# A minibinder for a fungal SMP domain-containing protein

The site on this SMP domain-containing protein from Hypocreomycetidae mixes two kinds of chemistry. Nonpolar side chains run along its helices, while charged and polar groups lie around them. A binder must cover the first kind without stripping water from the second and offering nothing in return.

Target sequence: MERDIPQKDELQARAMEGRPITQSEASTIAANESDMTGRGPIKGGTAATAQSIHDRQQHFLEKAGDIARKPIDEITKKDAAEVQSAEEHL

Starting binder, 64 residues: SKKEELEKFAKAISEVLSYEENGNLVVIYPDGSFEPVGDEEESRSSLFELIRIFVRILKAYLDD

The two are predicted to dock like this:
Amino acid sequence: MERDIPQKDELQARAMEGRPITQSEASTIAANESDMTGRGPIKGGTAATAQSIHDRQQHFLEKAGDIARKPIDEITKKDAAEVQSAEEHL
Amino acid sequence: SKKEELEKFAKAISEVLSYEENGNLVVIYPDGSFEPVGDEEESRSSLFELIRIFVRILKAYLDD
């Protein structure tokens, strides 16, 4: 059993610093919570927070990739605003 | 030029994302070079930094 389950505040601070939270880490936290409860992960708990942060980081990567694949002449201010918004929600 | 810089960063981002889609992790450097790694955090951190630079230049380009 891993004793190194981060708190929600720690995860949020990592995200604000721009540090990634990987799918592997989110899954590990969920498994540890399930072991502690004897059931599934806690609703609104640390695992849910980690998964949410990871999903927002993936959305940011996906938006950036969509735009990076466009010819530069086709990128609009709306496209840039969407990526900026995704970055701000990290 | 800003357009040439944007094209360079866009190509690098697209290449890294394609590499990751095939199950390979890379670290990308500001000069656009990249190399394989086994560390998801290092890989993701380098990609995030590159994208942040790209967005910054892109916003400046579109404002001009």
């Amino acid at each position: 059993m891993e004793r190194d389950i981060p708190q929600k505040d720690e995860l949020q601070a990592r995200a604000m610093e721009g540090r990634p939270i990987t799918q592997s880490e989110a899954s590990t936290i969920a498994a540890n919570e399930s072991d502690m409860t004897g059931r599934g992960p806690i609703k609104g708990g640390t695992a849910a927070t980690a998964q949410s942060i990871h999903d927002r980081q993936q959305h940011f990567l996906e938006k950036a990739g969509d735009i990076a694949r466009k010819p530069i002449d086709e990128i609009t201010k709306k496209d840039a605003a969407e990526v900026q918004s995704a970055e701000e929600h990290l | 030029s800003k357009k040439e810089e944007l094209e360079k960063f866009a190509k690098a981002i697209s290449e890294v994302l394609s590499y990751e889609e095939n199950g390979n992790l890379v670290v990308i450097y500001p000069d656009g070079s990249f190399e394989p790694v086994g560390d998801e955090e290092e890989s993701r951190s380098s990609l995030f930094e590159l994208i942040r630079i790209f967005v910054r230049i892109l916003k400046a380009y579109l404002d001009d």

Nothing here has been made or assayed, so all structures and effects on binding are computed. Binder helix 1 lies along target A68, R69 and I72, while helix 2 stretches from target R19 and P20, across F60, toward K77. Each mutant is compared with the parent, meaning the best design so far. Edited positions always belong to the binder.

## The two contact helices

The first mutant has S to P at position 14, G to D at position 38, R to L at position 44 and E to S at position 49. In the parent, R44 rests on target P20 and L61 and hydrogen bonds to Q58, S14 grazes target A68 and R69, and the others make no lasting contact. With these edits installed, the binder is predicted to be inferior. L44 retains only target P20. The lost hydrogen bond may matter, as may a proline interrupting helix 1.

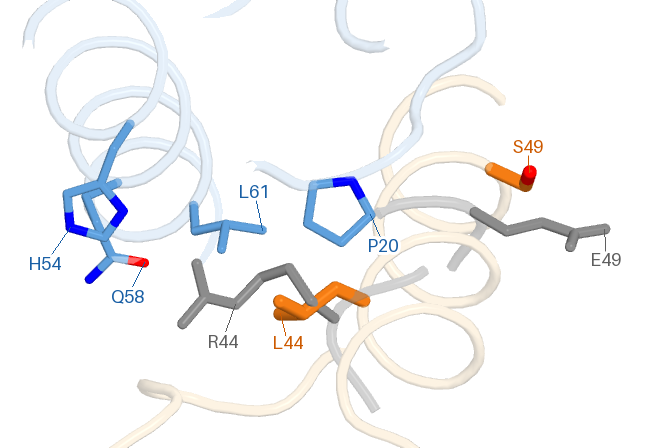
R to L at position 44 and E to S at position 49 near target P20, Q58 and L61, with old side chains gray, new ones orange and target residues blue. Dashes in these pictures mark polar contacts in a single prediction; the text follows the consensus of the predictions, so the two can differ.

The next mutant carries K to Y at position 3, L to A at position 6 and Y to H at position 61. All three original residues touch target I72, and K3 also forms a salt bridge with target D73. Predicted binding is reduced. Y3 and A6 still reach the isoleucine, but H61 does not, and the salt bridge disappears. Thinner nonpolar cover and an unpaired aspartate are both plausible costs.

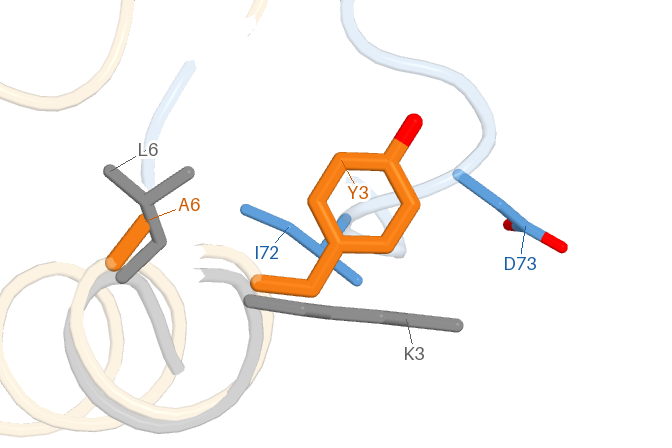
K to Y at position 3 and L to A at position 6 beside target I72 and D73.

Another mutant pairs F to I at position 48 with D to G at position 63. Binder F48 spans target P20, Q57, F60 and L61, whereas D63 only brushes target K77. The computed comparison finds it about equivalent to the parent, which is kept. I48 holds target Q57 and F60, and binder R52 now leans against target E87. A smaller hydrophobe apparently suffices here.

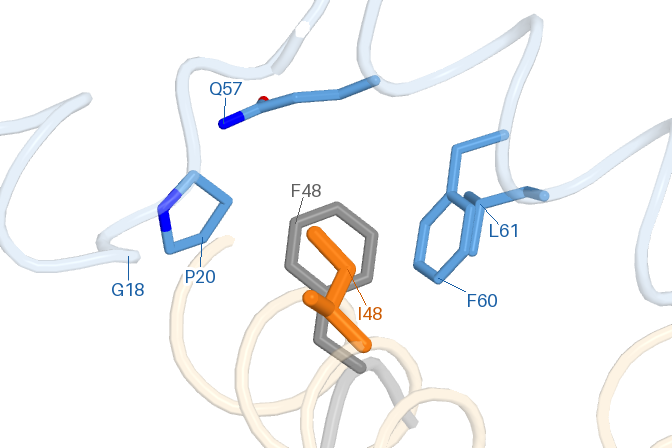
F to I at position 48 among target P20, Q57, F60 and L61.

Next come E to R at position 4, A to S at position 10, I to V at position 13 and Y to L at position 29. Binder A10 and I13 sit against target A68, and the other two are off the interface. The predicted result is an improvement, and this mutant becomes the parent. S10 and V13 keep their contact. Binder I51, F54 and V55 add target L61, A68 and F60 respectively, while R44 leaves target L61. The helices may settle more snugly, though no single edit can be credited.

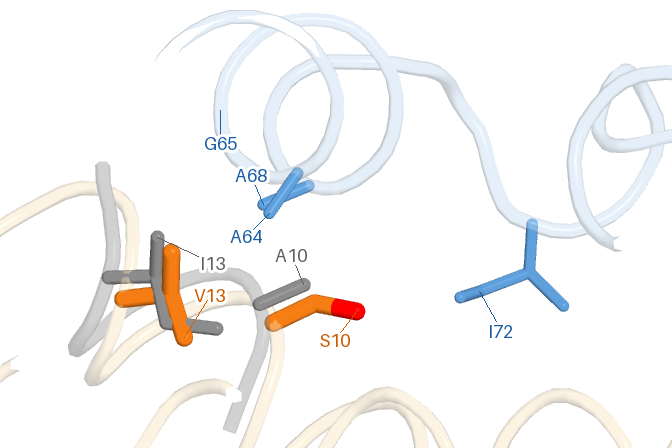
A to S at position 10 and I to V at position 13 facing target A64, G65 and A68.

## The nonpolar middle and its neighbors

This mutant combines E to P at position 7, E to N at position 40 and I to L at position 51. Binder E7 lies against target I72, E40 touches target T22 and hydrogen bonds to S24, and I51 covers target F60, L61 and A64. Modelled binding drops sharply. L51 keeps the same partners, but N40 loses its own and P7 scarcely reaches target I72. Binder K3 also lets go of target I72 and D73, suggesting that proline disturbs the start of helix 1.

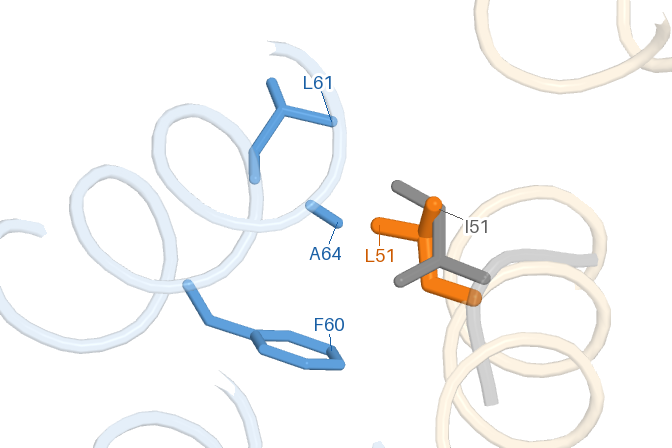
I to L at position 51 against target F60, L61 and A64.

The following edits are V to A at position 27, V to K at position 55 and L to I at position 58. Binder V27 lies in a strand away from the target, V55 touches target F60 and V83, and L58 meets target I67, I75 and A80. This variant is expected to bind far less tightly than the parent. No reliable complex emerges, so contacts cannot explain the result. Shrinking V27 could loosen the fold, or branching near the backbone at position 58 could spoil the fit.

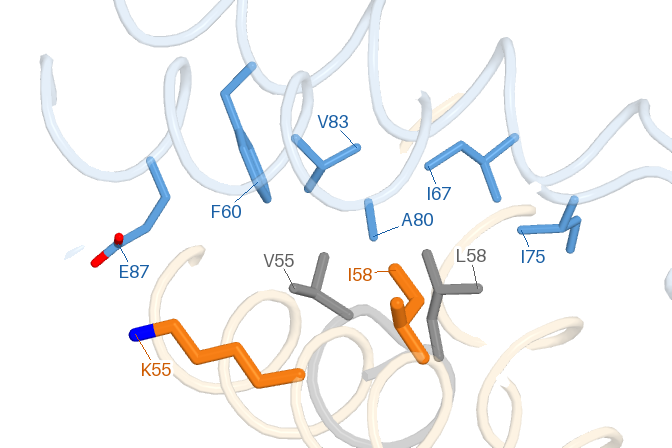
V to K at position 55 and L to I at position 58 near target F60, I67, I75, A80 and V83.

Another mutant has K to M at position 3, L to N at position 17, S to Y at position 45 and F to L at position 54. Binder K3 contacts target I72 and D73, and F54 covers target I67 and A68. Binder L17 skims target L61, G65 and R69, and S45 skims P20. The prediction is a much inferior binder, whose placement is too uncertain to read. Removing the ring or the charge could hurt, as could crowding target P20.

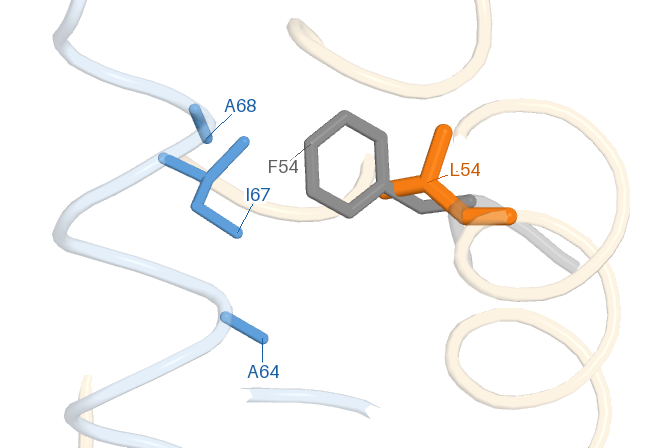
F to L at position 54 beside target A64, I67 and A68.

The next set is E to D at position 7, E to R at position 41, I to L at position 51 and F to L at position 54. Binder E7 touches target I72, I51 and F54 cover the nonpolar middle, and E41 rests on target P20 while pairing with R19. Computed binding is greatly reduced, again without a dependable structure. An arginine facing target R19 should be repelled, but the two leucines are also suspects.

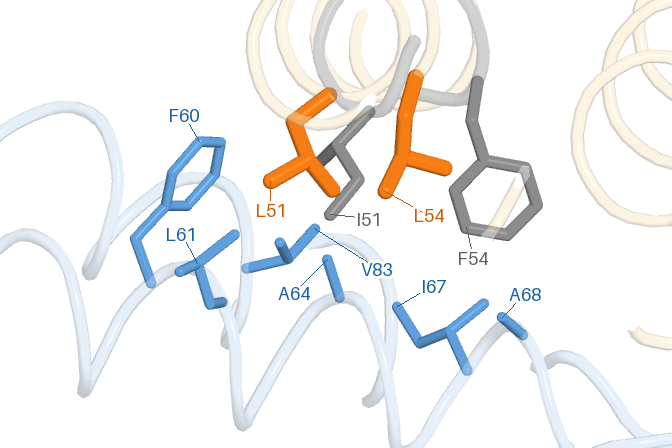
I to L at position 51 and F to L at position 54 along target F60, L61, A64, I67 and A68.

## The polar margins

This mutant has R to Y at position 44 and V to Y at position 55. Binder R44 touches target P20 and hydrogen bonds to Q58, while V55 meets target F60 and V83. It is predicted to be worse than the parent. Y44 contacts target P20 and T22 without the hydrogen bond. Y55 keeps target V83 and bonds to Q84, but binder L58 and K59 lose target I67 and Q84 respectively. The rings may displace more than they contribute.

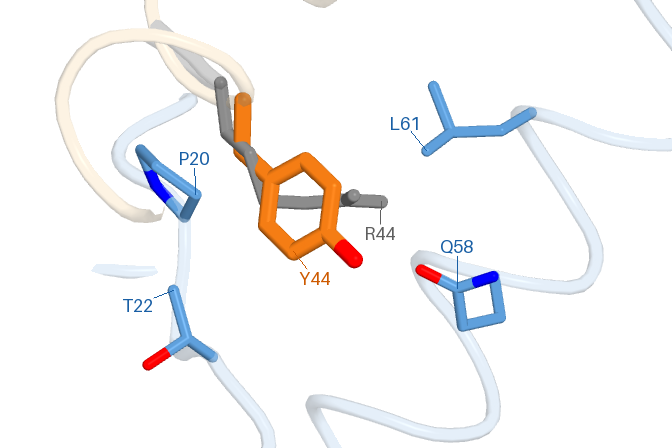
R to Y at position 44 near target P20, T22, Q58 and L61.

Next are K to R at position 3, V to K at position 55 and D to Q at position 64. Binder K3 engages target I72 and D73, V55 touches target F60 and V83, and D64 has no lasting partner. The computed effect is an improvement, making this the new parent. R3 preserves the lysine's contacts. K55 lies along target V83, hydrogen bonds to Q84 and forms a salt bridge with E87, although binder L58 loses target I67 and I75. Lysine seems suited to this boundary, with a nonpolar stem and a charged tip. Its earlier poor showing therefore probably arose from the accompanying edits.

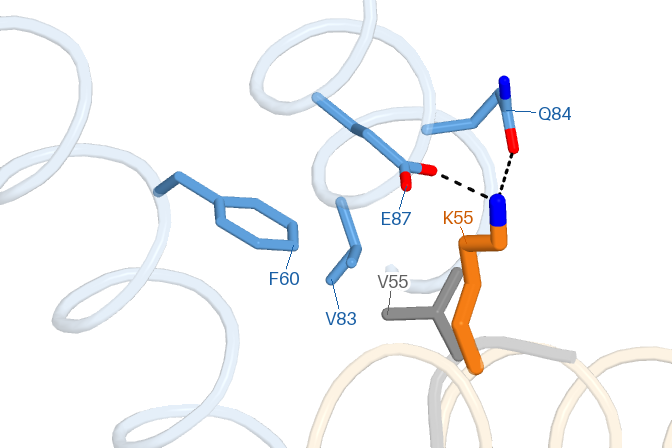
V to K at position 55 among target F60, V83, Q84 and E87.

The following mutant carries S to Y at position 14, E to I at position 41, R to S at position 52 and Y to F at position 61. Binder E41 engages target R19 and P20, and Y61 touches target I72. Binder S14 lightly meets target A68 and R69, as R52 does G18 and E87. Predicted binding falls steeply, and no trustworthy arrangement is found. Isoleucine cannot pair with target R19, and tyrosine may be too large for position 14, but neither explanation can be checked.

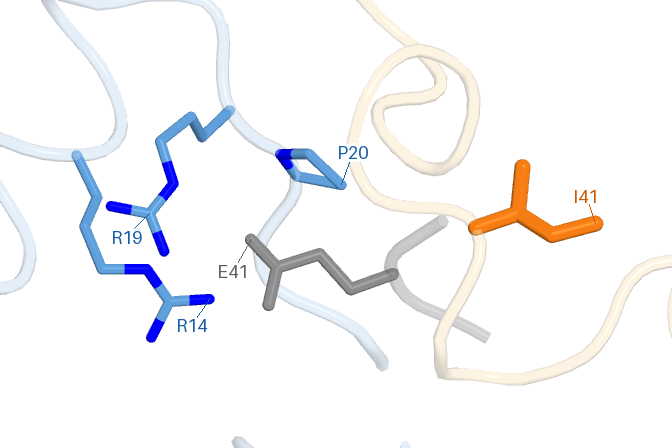
E to I at position 41, overlaid on the parent's pose near target R14, R19 and P20.

Now come E to L at position 20 and G to K at position 38, where neither original residue holds the target. The mutant is expected to bind more tightly and becomes the parent. L20 only grazes target L61, and K38 stays clear. Elsewhere, binder S14 and S18 hydrogen bond to target R69 and binder L58 regains target I75, while E40 loses its bond to target S24. The benefit looks indirect, perhaps a small shift of helix 1.

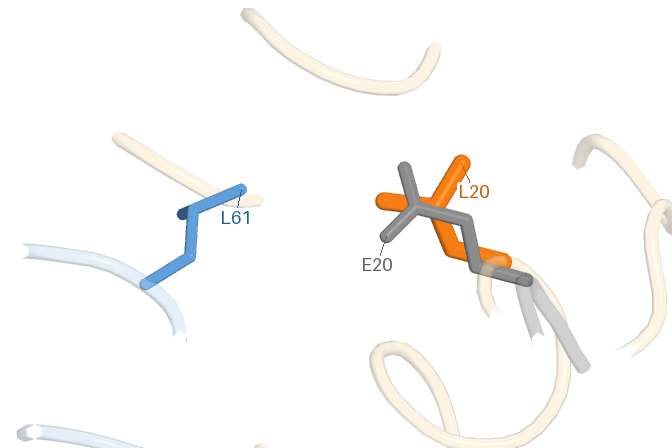
E to L at position 20 near target L61.

## Around the target's arginines

This mutant has S to V at position 14, E to K at position 40 and R to L at position 44. Binder S14 hydrogen bonds to target R69, E40 touches target T22, and R44 engages target P20 and Q58. It is predicted to be an inferior binder. V14 lies against target A68 and R69, K40 keeps T22 and L44 keeps P20. However, the hydrogen bonds from binder positions 14, 18 and 44 vanish, and nonpolar contact apparently does not repay them.

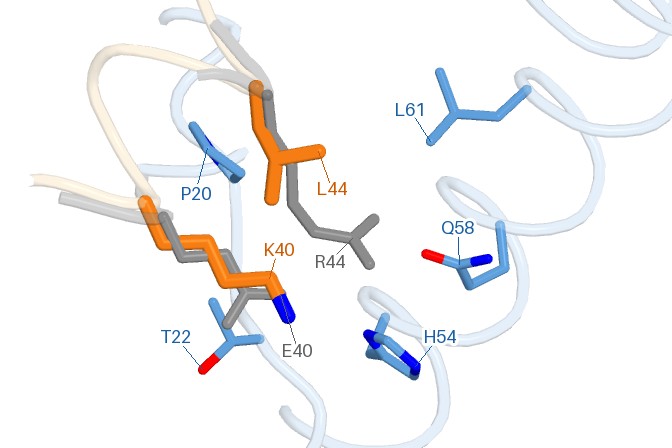
E to K at position 40 and R to L at position 44 near target P20, T22 and Q58.

Another combines E to A at position 21, E to K at position 41, F to H at position 54 and K to A at position 55. Binder E21 pairs with target R69, and E41 now pairs with target R14 as well as R19. Binder F54 covers target I67 and A68, and K55 engages target V83, Q84 and E87. Modelled binding is greatly reduced. K41 finds target E25 but sits near the like charge of R14. The alanines give up their salt bridges, H54 loses target I67, and the binder's serines release target R69. Several losses probably add together.

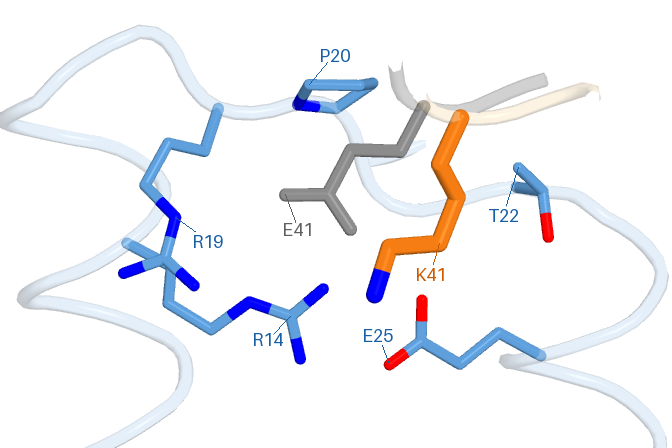
E to K at position 41 among target R14, R19, P20 and E25.

The next mutant pairs E to R at position 7, which touches target I72, with E to K at position 41, which engages target R14, R19 and P20. Its computed binding is far worse than the parent's, with no credible docking. Repulsion between K41 and the target's arginines is a reasonable inference, though R7 may contribute.

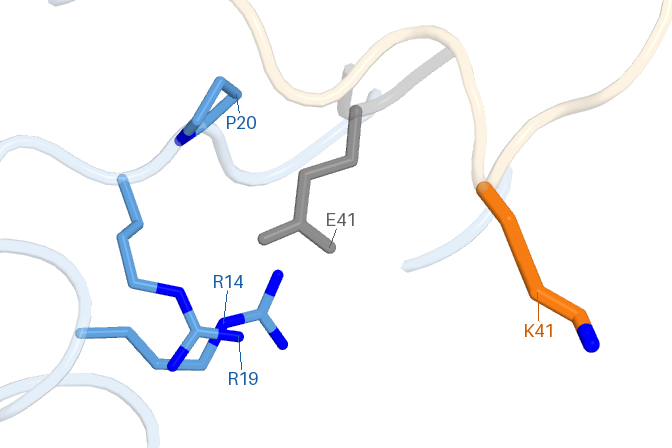
E to K at position 41, overlaid on the parent's pose beside target R14, R19 and P20.

A further mutant has S to V at position 14 and E to K at position 21. Both original residues hold target R69, by a hydrogen bond and a salt bridge respectively. The predicted result is impaired binding. V14 again touches target A68 and R69, K21 has no partner, and binder S18 loses its bond to R69. That arginine seems better served by oxygen atoms than by nonpolar cover.

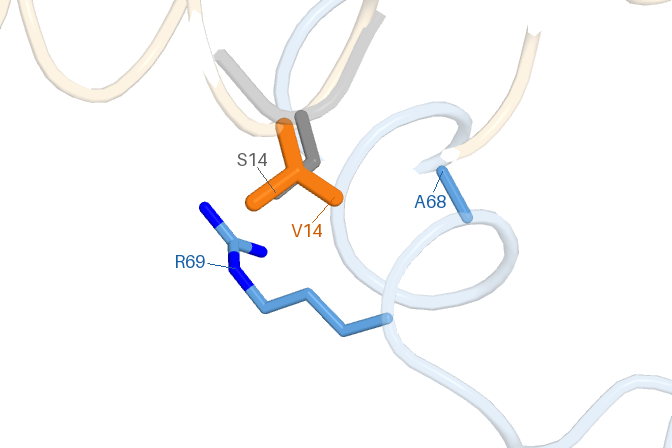
S to V at position 14 beside target A68 and R69.

## What the target wants

The best design is the parent formed by the edits at positions 20 and 38. Relative to the start, it carries R3, R4, S10, V13, L20, L29, K38, K55 and Q64. It is predicted to bind far better, with a confidently modelled interface.

Final binder: SKRRELEKFSKAVSEVLSYLENGNLVVILPDGSFEPVKDEEESRSSLFELIRIFKRILKAYLDQ

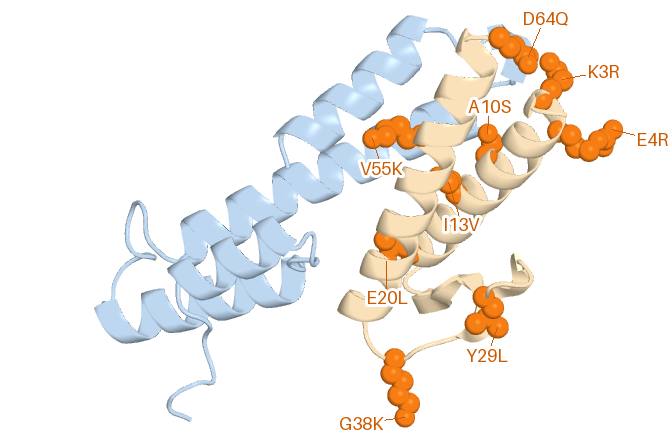
The final complex, with the target pale blue, the binder pale orange and side chains changed from the start as orange spheres.

The predictions favor a nonpolar center, with binder L47, F48, I51, F54 and L58 covering the target from F60 and L61 to I75 and A80. Isoleucine appears tolerable at position 48, whereas every mutant replacing F54 fares much worse. Compact binder residues at positions 10 and 13 suit target A68, while L6, E7 and Y61 surround target I72.

At the margins, the predictions favor complementary polar groups. Binder E41 meets target R14 and R19, and binder S14, S18 and E21 share target R69. A basic residue at position 3 serves target D73, arginine at 44 serves Q58, and lysine at 55 serves Q84 and E87.

Because every mutant combines edits, these assignments remain inferences. The predictions argue against proline in helix 1, replacing the glutamates at positions 7, 21 and 41, and trading the hydrogen bonds at positions 14 and 44 for nonpolar bulk.